# Antibody Fv edits against CcmA

The target was integral membrane protein CcmA from Betaproteobacteria.

Target sequence: MPAERLDAINSRIAEDAVFDGSLSTTEPDLGLRIDGTLHGPVYLGMGGTIHIGPKGVVLDTVIEADHILIEGQVRGTVLARQTLELTGTASLLGDVVYGTLLDVHAGAKLRGRIEYRPLVDEPEGA

Starting Fv, numbered sequentially along each chain: VH: QVQLVQSGAEVRKPGASVKVSCKASGDSPYYYVDSWVRQAPGQGLEWMGSILPVISKPAYAQKFQGRVTITADESTSTAYMELSSLRSEDTAIYYCARHALVDPESWSWGKGTLVTVSS VL: DIQMTQSPSTLSASIGDRVTITCRASEGIHDDLAWYQQKPGKAPKLLIYKASSLKSGAPSRFSGSGSGTDFTLTISSLQPDDFATYYCQQQGPLKHTFGGGTKLEIK

Co-folded model of the target and the binder:
Amino acid sequence: MPAERLDAINSRIAEDAVFDGSLSTTEPDLGLRIDGTLHGPVYLGMGGTIHIGPKGVVLDTVIEADHILIEGQVRGTVLARQTLELTGTASLLGDVVYGTLLDVHAGAKLRGRIEYRPLVDEPEGA
Amino acid sequence: QVQLVQSGAEVRKPGASVKVSCKASGDSPYYYVDSWVRQAPGQGLEWMGSILPVISKPAYAQKFQGRVTITADESTSTAYMELSSLRSEDTAIYYCARHALVDPESWSWGKGTLVTVSS
Amino acid sequence: DIQMTQSPSTLSASIGDRVTITCRASEGIHDDLAWYQQKPGKAPKLLIYKASSLKSGAPSRFSGSGSGTDFTLTISSLQPDDFATYYCQQQGPLKHTFGGGTKLEIK
């Protein structure tokens, strides 16, 4: 995940916070950092970034954005329209879709289905 | 924006199966869900199940588990609902709807398909 | 599955009345609750989403309130076009359980 994209994140669920509900916005280029617990779905519009920090926990839900970086724990469905990155501390239980880039660091734990779905259909078998 | 065209009315005998289709045209959400809701004559709305086609992930109402199968064909933008072991109480209008995962205002409804189960 | 219990099942009222319809979820659903209006032979029409947000174009006499398990739809001054059946719906990403409905009839 490019550092400038992470530096542009402008909203945060704090380490001791529990957010229990849905978050949805079509406003472009928004960023959400999750250091606490998220129990509900998230949709960020075009250019959106979700960054789940090392202590972040996402439970029983669906998250969708262009770019998703996971350092913490996710149980649910992850829909990265473009890039998905799991660091070595990440744990993901569920299904994943990515559009351009999947980067899984050594030590990451992933259990579930992984689906590559390109932004533009590839004419010769992808 | 999205328009949903459902297959035509069906008549079936008890014990048979029926498969209803729902074809979308227009601008769908980037990731969408296709949902199936039925309504028997004089009865309320009853959610049967949904599918997230990108990962072929269905969810079913407990009442229909084991009798309903929801599938999708992304290349034709068409969802299908198949109900087996039909009974007379399955006589209903079957609606499809397409929507974004977390946007209630994105719901677009089909016009419904009448399925009649009679001997 | 989450169960949605809606009351009353039938409500008789006169034009100009204030009408209240309730919905209870079997477990907490926060504000992920929608209200629909349906007339005979038509698909349901969204009125309220996220418990209290009025859909664009819906009449301002409709309002919703509640969170967690207990929700209310209010029609502040009943109009002739409001005689219909009303449904609450739990709105998960894939699961969308409806309440049993409230038929609003002219007295």

All structures and binding outcomes here were computed, and none was measured experimentally.

## Heavy-chain Y31G

Heavy-chain Y31G, in CDR-H1, was predicted to bind worse than the starting design. The edit removed an aromatic side chain, but neither sequence could be placed reliably on the target, so contacts could not explain the result. The start remained the working design.

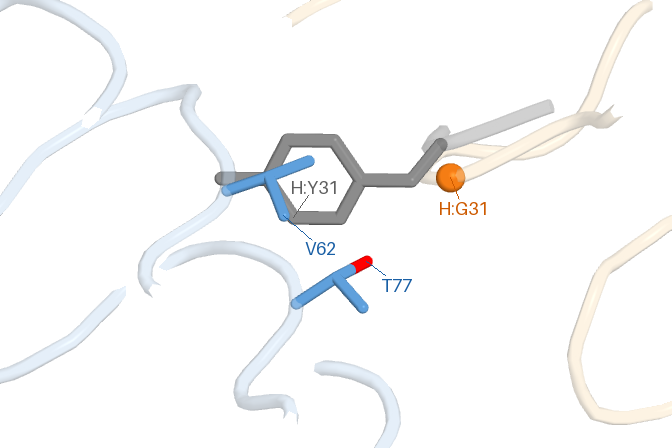
Heavy-chain Y31G near target Val62 and Thr77, with the old binder overlaid on the new pose (old side chain gray, new orange, target residues blue). Each close-up shows one of several predicted models, with close polar atoms joined by dashes; the text counts only contacts that most of the models share.

## Light-chain D32M

Light-chain D32M, in CDR-L1, was computed to be strongly favorable and became the working design. With Asp32 the binding position had been uncertain, whereas Met32 settled against target Pro41. A flexible, nonpolar side chain probably suited the proline ring better than a carboxylate, which is costly to bury.

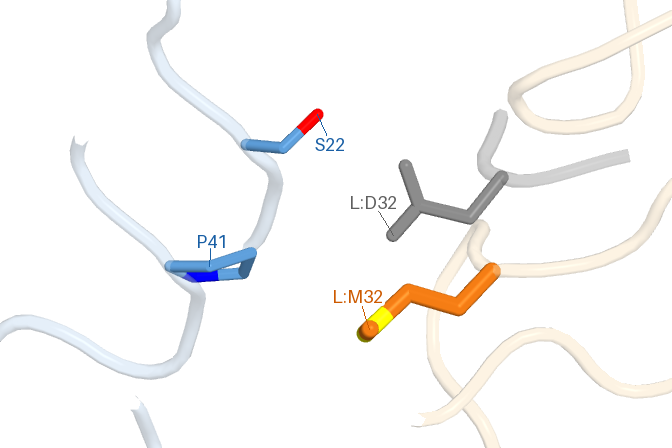
Light-chain D32M with target Ser22 and Pro41.

## Light-chain H30Q

Light-chain H30Q made essentially no difference to predicted binding and was not kept. His30, in CDR-L1, had rested against target Asp20, and glutamine preserved that contact while adding a hydrogen bond to it. Elsewhere, hydrogen bonds appeared from the heavy-chain Tyr30 backbone to target Arg117 and from heavy-chain Tyr31 to the target Ala80 backbone. These brought no net benefit, perhaps because they merely replaced bonds to water.

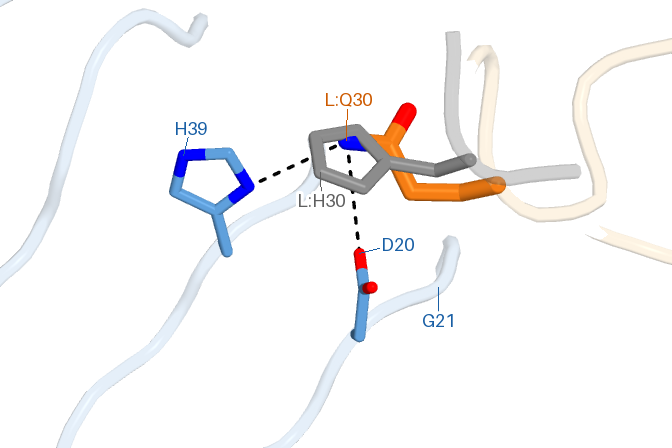
Light-chain H30Q with target Asp20, Gly21 and His39.

## Light-chain D31R

The calculation disfavored light-chain D31R, and the edit was dropped. Asp31, in CDR-L1, had only grazed target Gly21 and Ser22, while arginine found no lasting partner. The longer side chain or reversed charge may have fitted poorly, though such faint contacts explained little.

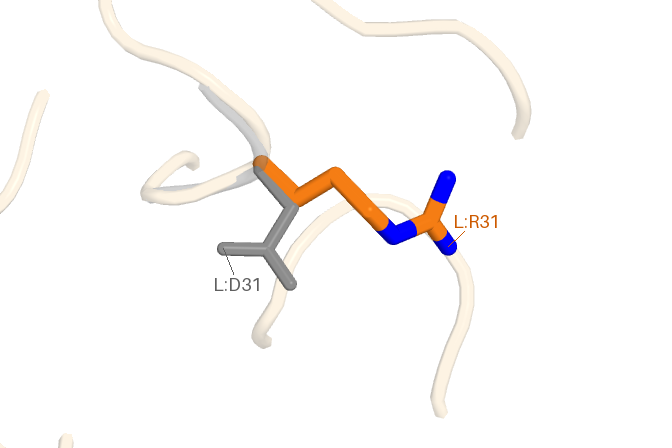
Light-chain D31R, with the old binder overlaid on the new pose and no target residue close enough to draw.

## Heavy-chain I55H

Heavy-chain I55H was predicted to bind much worse and was set aside. Ile55, in CDR-H2, had packed against target Asp95 and hydrogen-bonded through its backbone to target Arg113. With histidine, the Fv had no dependable placement. A flat, polar ring may have been unable to reproduce the branched aliphatic fit that supported this backbone bond.

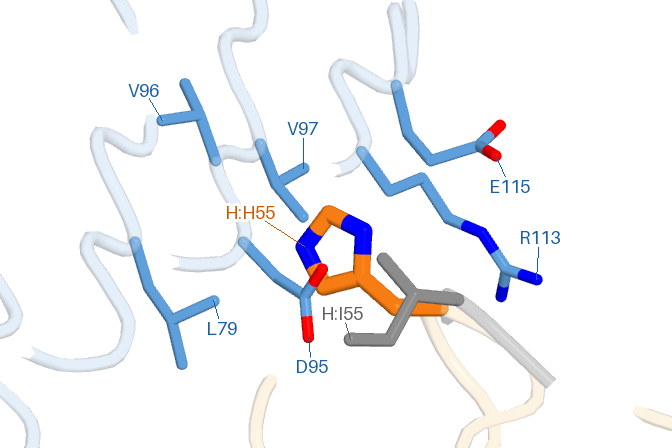
Heavy-chain I55H overlaid on the earlier design's pose, with target residues including Asp95, Val97 and Arg113.

## Light-chain K50W

Light-chain K50W was computed to be highly unfavorable, leaving the working design unchanged. Lys50, in CDR-L2, had just brushed target Ser22, and the tryptophan variant could not be positioned with confidence. So light a contact did not account for the loss, but a bulky indole could have crowded the site.

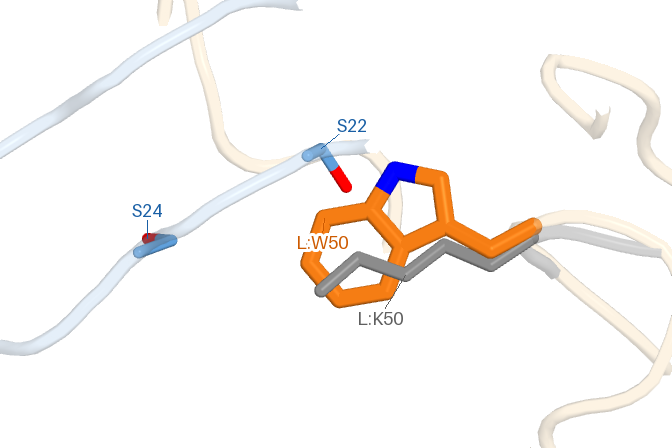
Light-chain K50W overlaid on the earlier design's pose, with target Ser22 and Ser24.

## Heavy-chain S56Q

The calculation was about neutral on heavy-chain S56Q, which was not adopted. Serine and glutamine at this CDR-H2 position each made only glancing contact with target Arg113, so the extra reach apparently offered nothing useful.

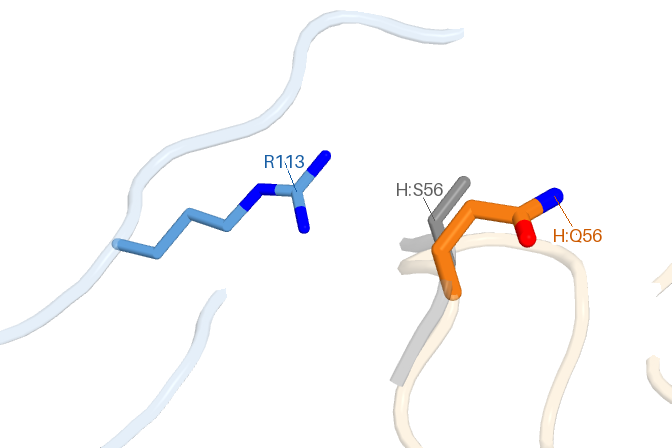
Heavy-chain S56Q with target Arg113.

## Heavy-chain Y31K

Heavy-chain Y31K was strongly disfavored by the calculation and was discarded. In the working design, Tyr31 lay against target Glu64, Leu79, Arg81 and Val97, while the lysine variant lacked a reliable binding position. Lysine might have paired with Glu64, but it probably could not replace a broad ring over the nonpolar Leu79 and Val97.

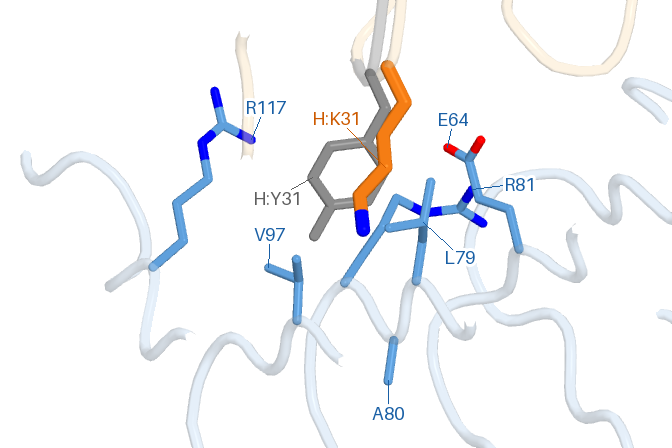
Heavy-chain Y31K overlaid on the earlier design's pose, with target residues including Glu64, Leu79, Arg81 and Val97.

## Heavy-chain Y31F

Heavy-chain Y31F was predicted to bind better and joined light-chain D32M in the working design. Phenylalanine retained tyrosine's packing on target Glu64, Leu79, Arg81 and Val97 and also reached Arg117. Light-chain His30 gained contact with target His39. The ring appeared to be the useful part of tyrosine, and removing the hydroxyl may have made it easier to bury.

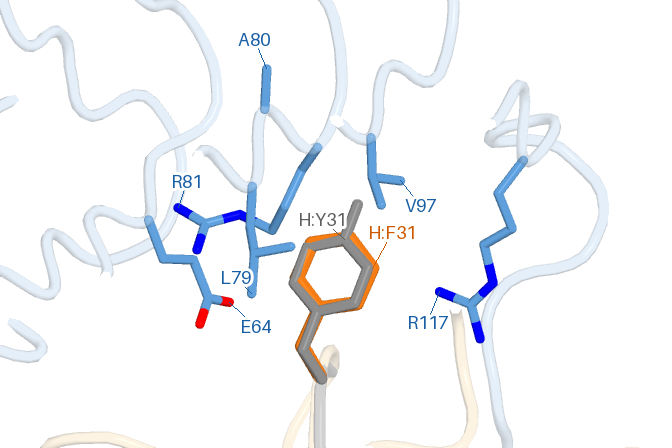
Heavy-chain Y31F with target residues including Glu64, Leu79, Arg81, Val97 and Arg117.

## Heavy-chain Y30M

Heavy-chain Y30M was computed to be unfavorable and was not retained. Like tyrosine, methionine at this CDR-H1 position packed on target Arg81 and Leu119, but other contacts changed. Heavy-chain Phe31 left target Arg117, heavy-chain Ile55 left target Glu115, and heavy-chain Lys57 lost its salt bridge to target Asp95. New backbone hydrogen bonds from heavy-chain Val54 and Val102, to target Arg117 and Ser24 respectively, did not compensate. The rigid ring may have helped position the surrounding loops.

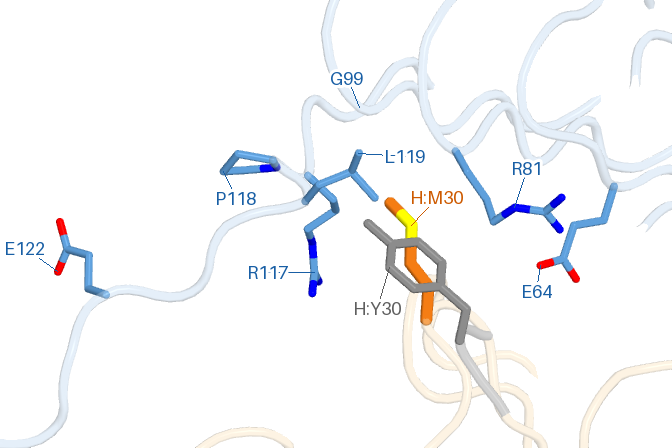
Heavy-chain Y30M with target residues including Arg81, Arg117 and Leu119.

## Heavy-chain P29K

The calculation strongly favored heavy-chain P29K, which entered the working design. Pro29, in CDR-H1, had made no persistent contact, whereas lysine packed on target Met46 and the pose shifted. Heavy-chain Tyr30 traded target Leu119 for Gly45 and Met46. Heavy-chain Phe31 gained a backbone hydrogen bond to target Glu64 but lost Arg117, and heavy-chain Ile55 lost target Glu115. Lysine's hydrocarbon stem plausibly suited methionine, and removing proline may also have freed the loop to reseat.

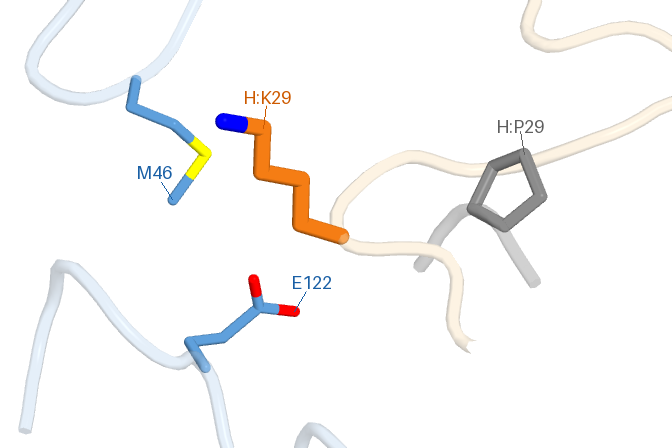
Heavy-chain P29K with target Met46 and Glu122, the old binder overlaid on the new pose.

## Heavy-chain F31R

Predicted binding was much worse with heavy-chain F31R, so phenylalanine stayed. Arginine formed a salt bridge with target Glu64 and packed on Glu64 and Pro123, but gave up the backbone bond and the contacts with Leu79, Arg81 and Val97. As the pose shifted, heavy-chain Tyr30 moved from target Gly45, Met46 and Arg81 to Ser24 and Tyr43, and heavy-chain Lys29 met target Thr26. Charge pairing seemed a poor substitute for aromatic packing.

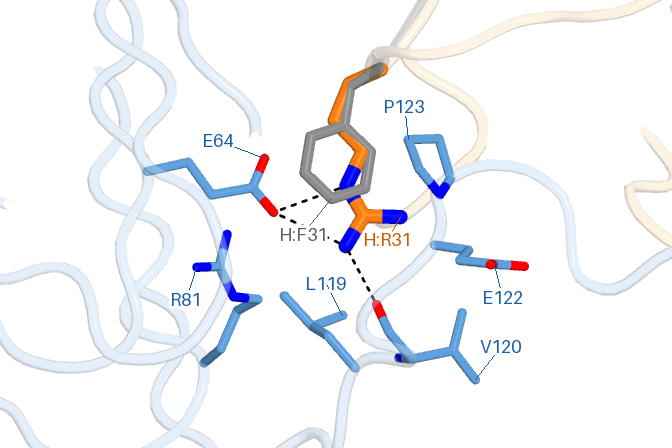
Heavy-chain F31R with target residues including Glu64, Arg81 and Pro123, the old binder overlaid on the new pose.

## Heavy-chain F31S

Heavy-chain F31S was computed to be very unfavorable and was not carried forward. Serine preserved the backbone bond to target Glu64 but none of phenylalanine's packing. Heavy-chain Val102 also lost contact with Glu64, and light-chain Lys50 lost a hydrogen bond to the target Ser24 backbone. Together with the glycine, lysine and arginine variants, this suggested that the site depended on a ring filling it.

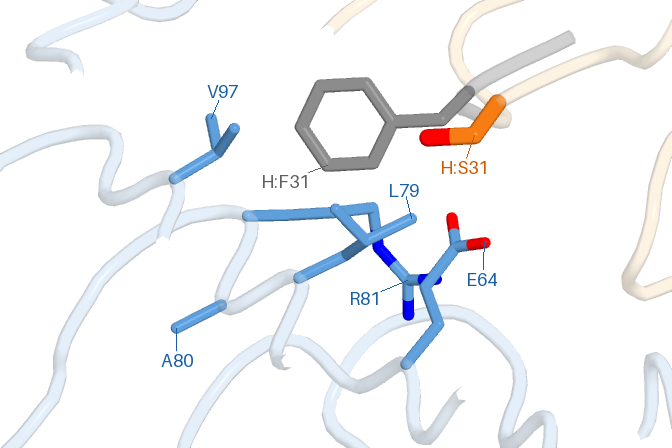
Heavy-chain F31S with target residues including Glu64, Leu79, Arg81 and Val97.

## Heavy-chain L101I

Heavy-chain L101I, in CDR-H3, was predicted to bind worse, and leucine was kept. Both isomers packed on target Tyr43. Neighboring heavy-chain Val102 gained a backbone hydrogen bond to target Ser24 but lost its packing on Leu44. Branching closer to the backbone may have nudged the loop into a poorer fit.

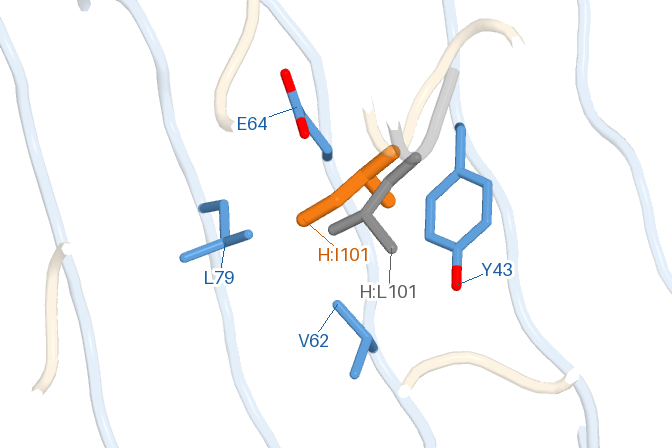
Heavy-chain L101I with target Tyr43, Val62, Glu64 and Leu79.

## The resulting design

The best design combined heavy-chain P29K+Y31F with light-chain D32M. It had a confidently modelled interface and was predicted to bind far better than the start.

Final sequence: VH: QVQLVQSGAEVRKPGASVKVSCKASGDSKYFYVDSWVRQAPGQGLEWMGSILPVISKPAYAQKFQGRVTITADESTSTAYMELSSLRSEDTAIYYCARHALVDPESWSWGKGTLVTVSS VL: DIQMTQSPSTLSASIGDRVTITCRASEGIHDMLAWYQQKPGKAPKLLIYKASSLKSGAPSRFSGSGSGTDFTLTISSLQPDDFATYYCQQQGPLKHTFGGGTKLEIK

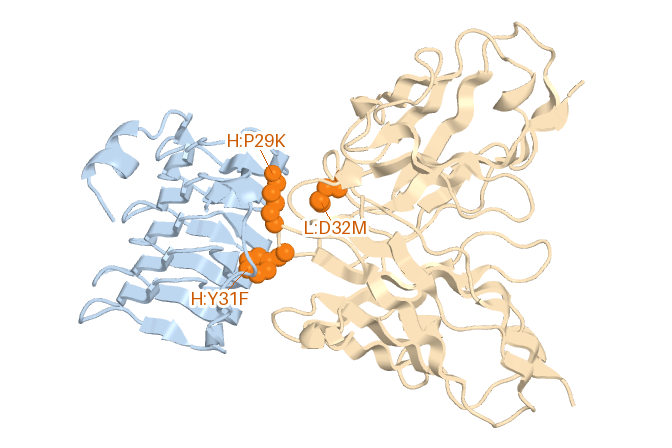
The whole final complex, with the target pale blue, the binder pale orange and side chains that differ from the start as orange spheres.

## What the predictions favored against CcmA

The predictions favored an aromatic ring at heavy-chain position 31, preferably phenylalanine, over target Glu64, Leu79, Arg81 and Val97. Beside it, they preferred heavy-chain Lys29 on target Met46 and heavy-chain Tyr30 on target Gly45, Met46 and Arg81. Nonpolar side chains suited heavy-chain Ile55 at target Asp95, heavy-chain Leu101 at target Tyr43, and light-chain Met32 at target Pro41 and Ser22. Heavy-chain Val54 and Val102 added packing but were never varied.

Small polar contacts completed the modelled interface: light-chain His30, Asp31 and Lys50 hydrogen-bonded to target Asp20, Ser22 and Ser24, respectively. Glutamine was tolerated at light-chain 30 and heavy-chain 56, without benefit.

The calculations argued against small or positively charged residues at heavy-chain 31, histidine at heavy-chain 55, arginine at light-chain 31 and tryptophan at light-chain 50. Even methionine at heavy-chain 30 and isoleucine at heavy-chain 101 were disfavored. Preserving the packing generally mattered more to predicted binding than adding a hydrogen bond or salt bridge.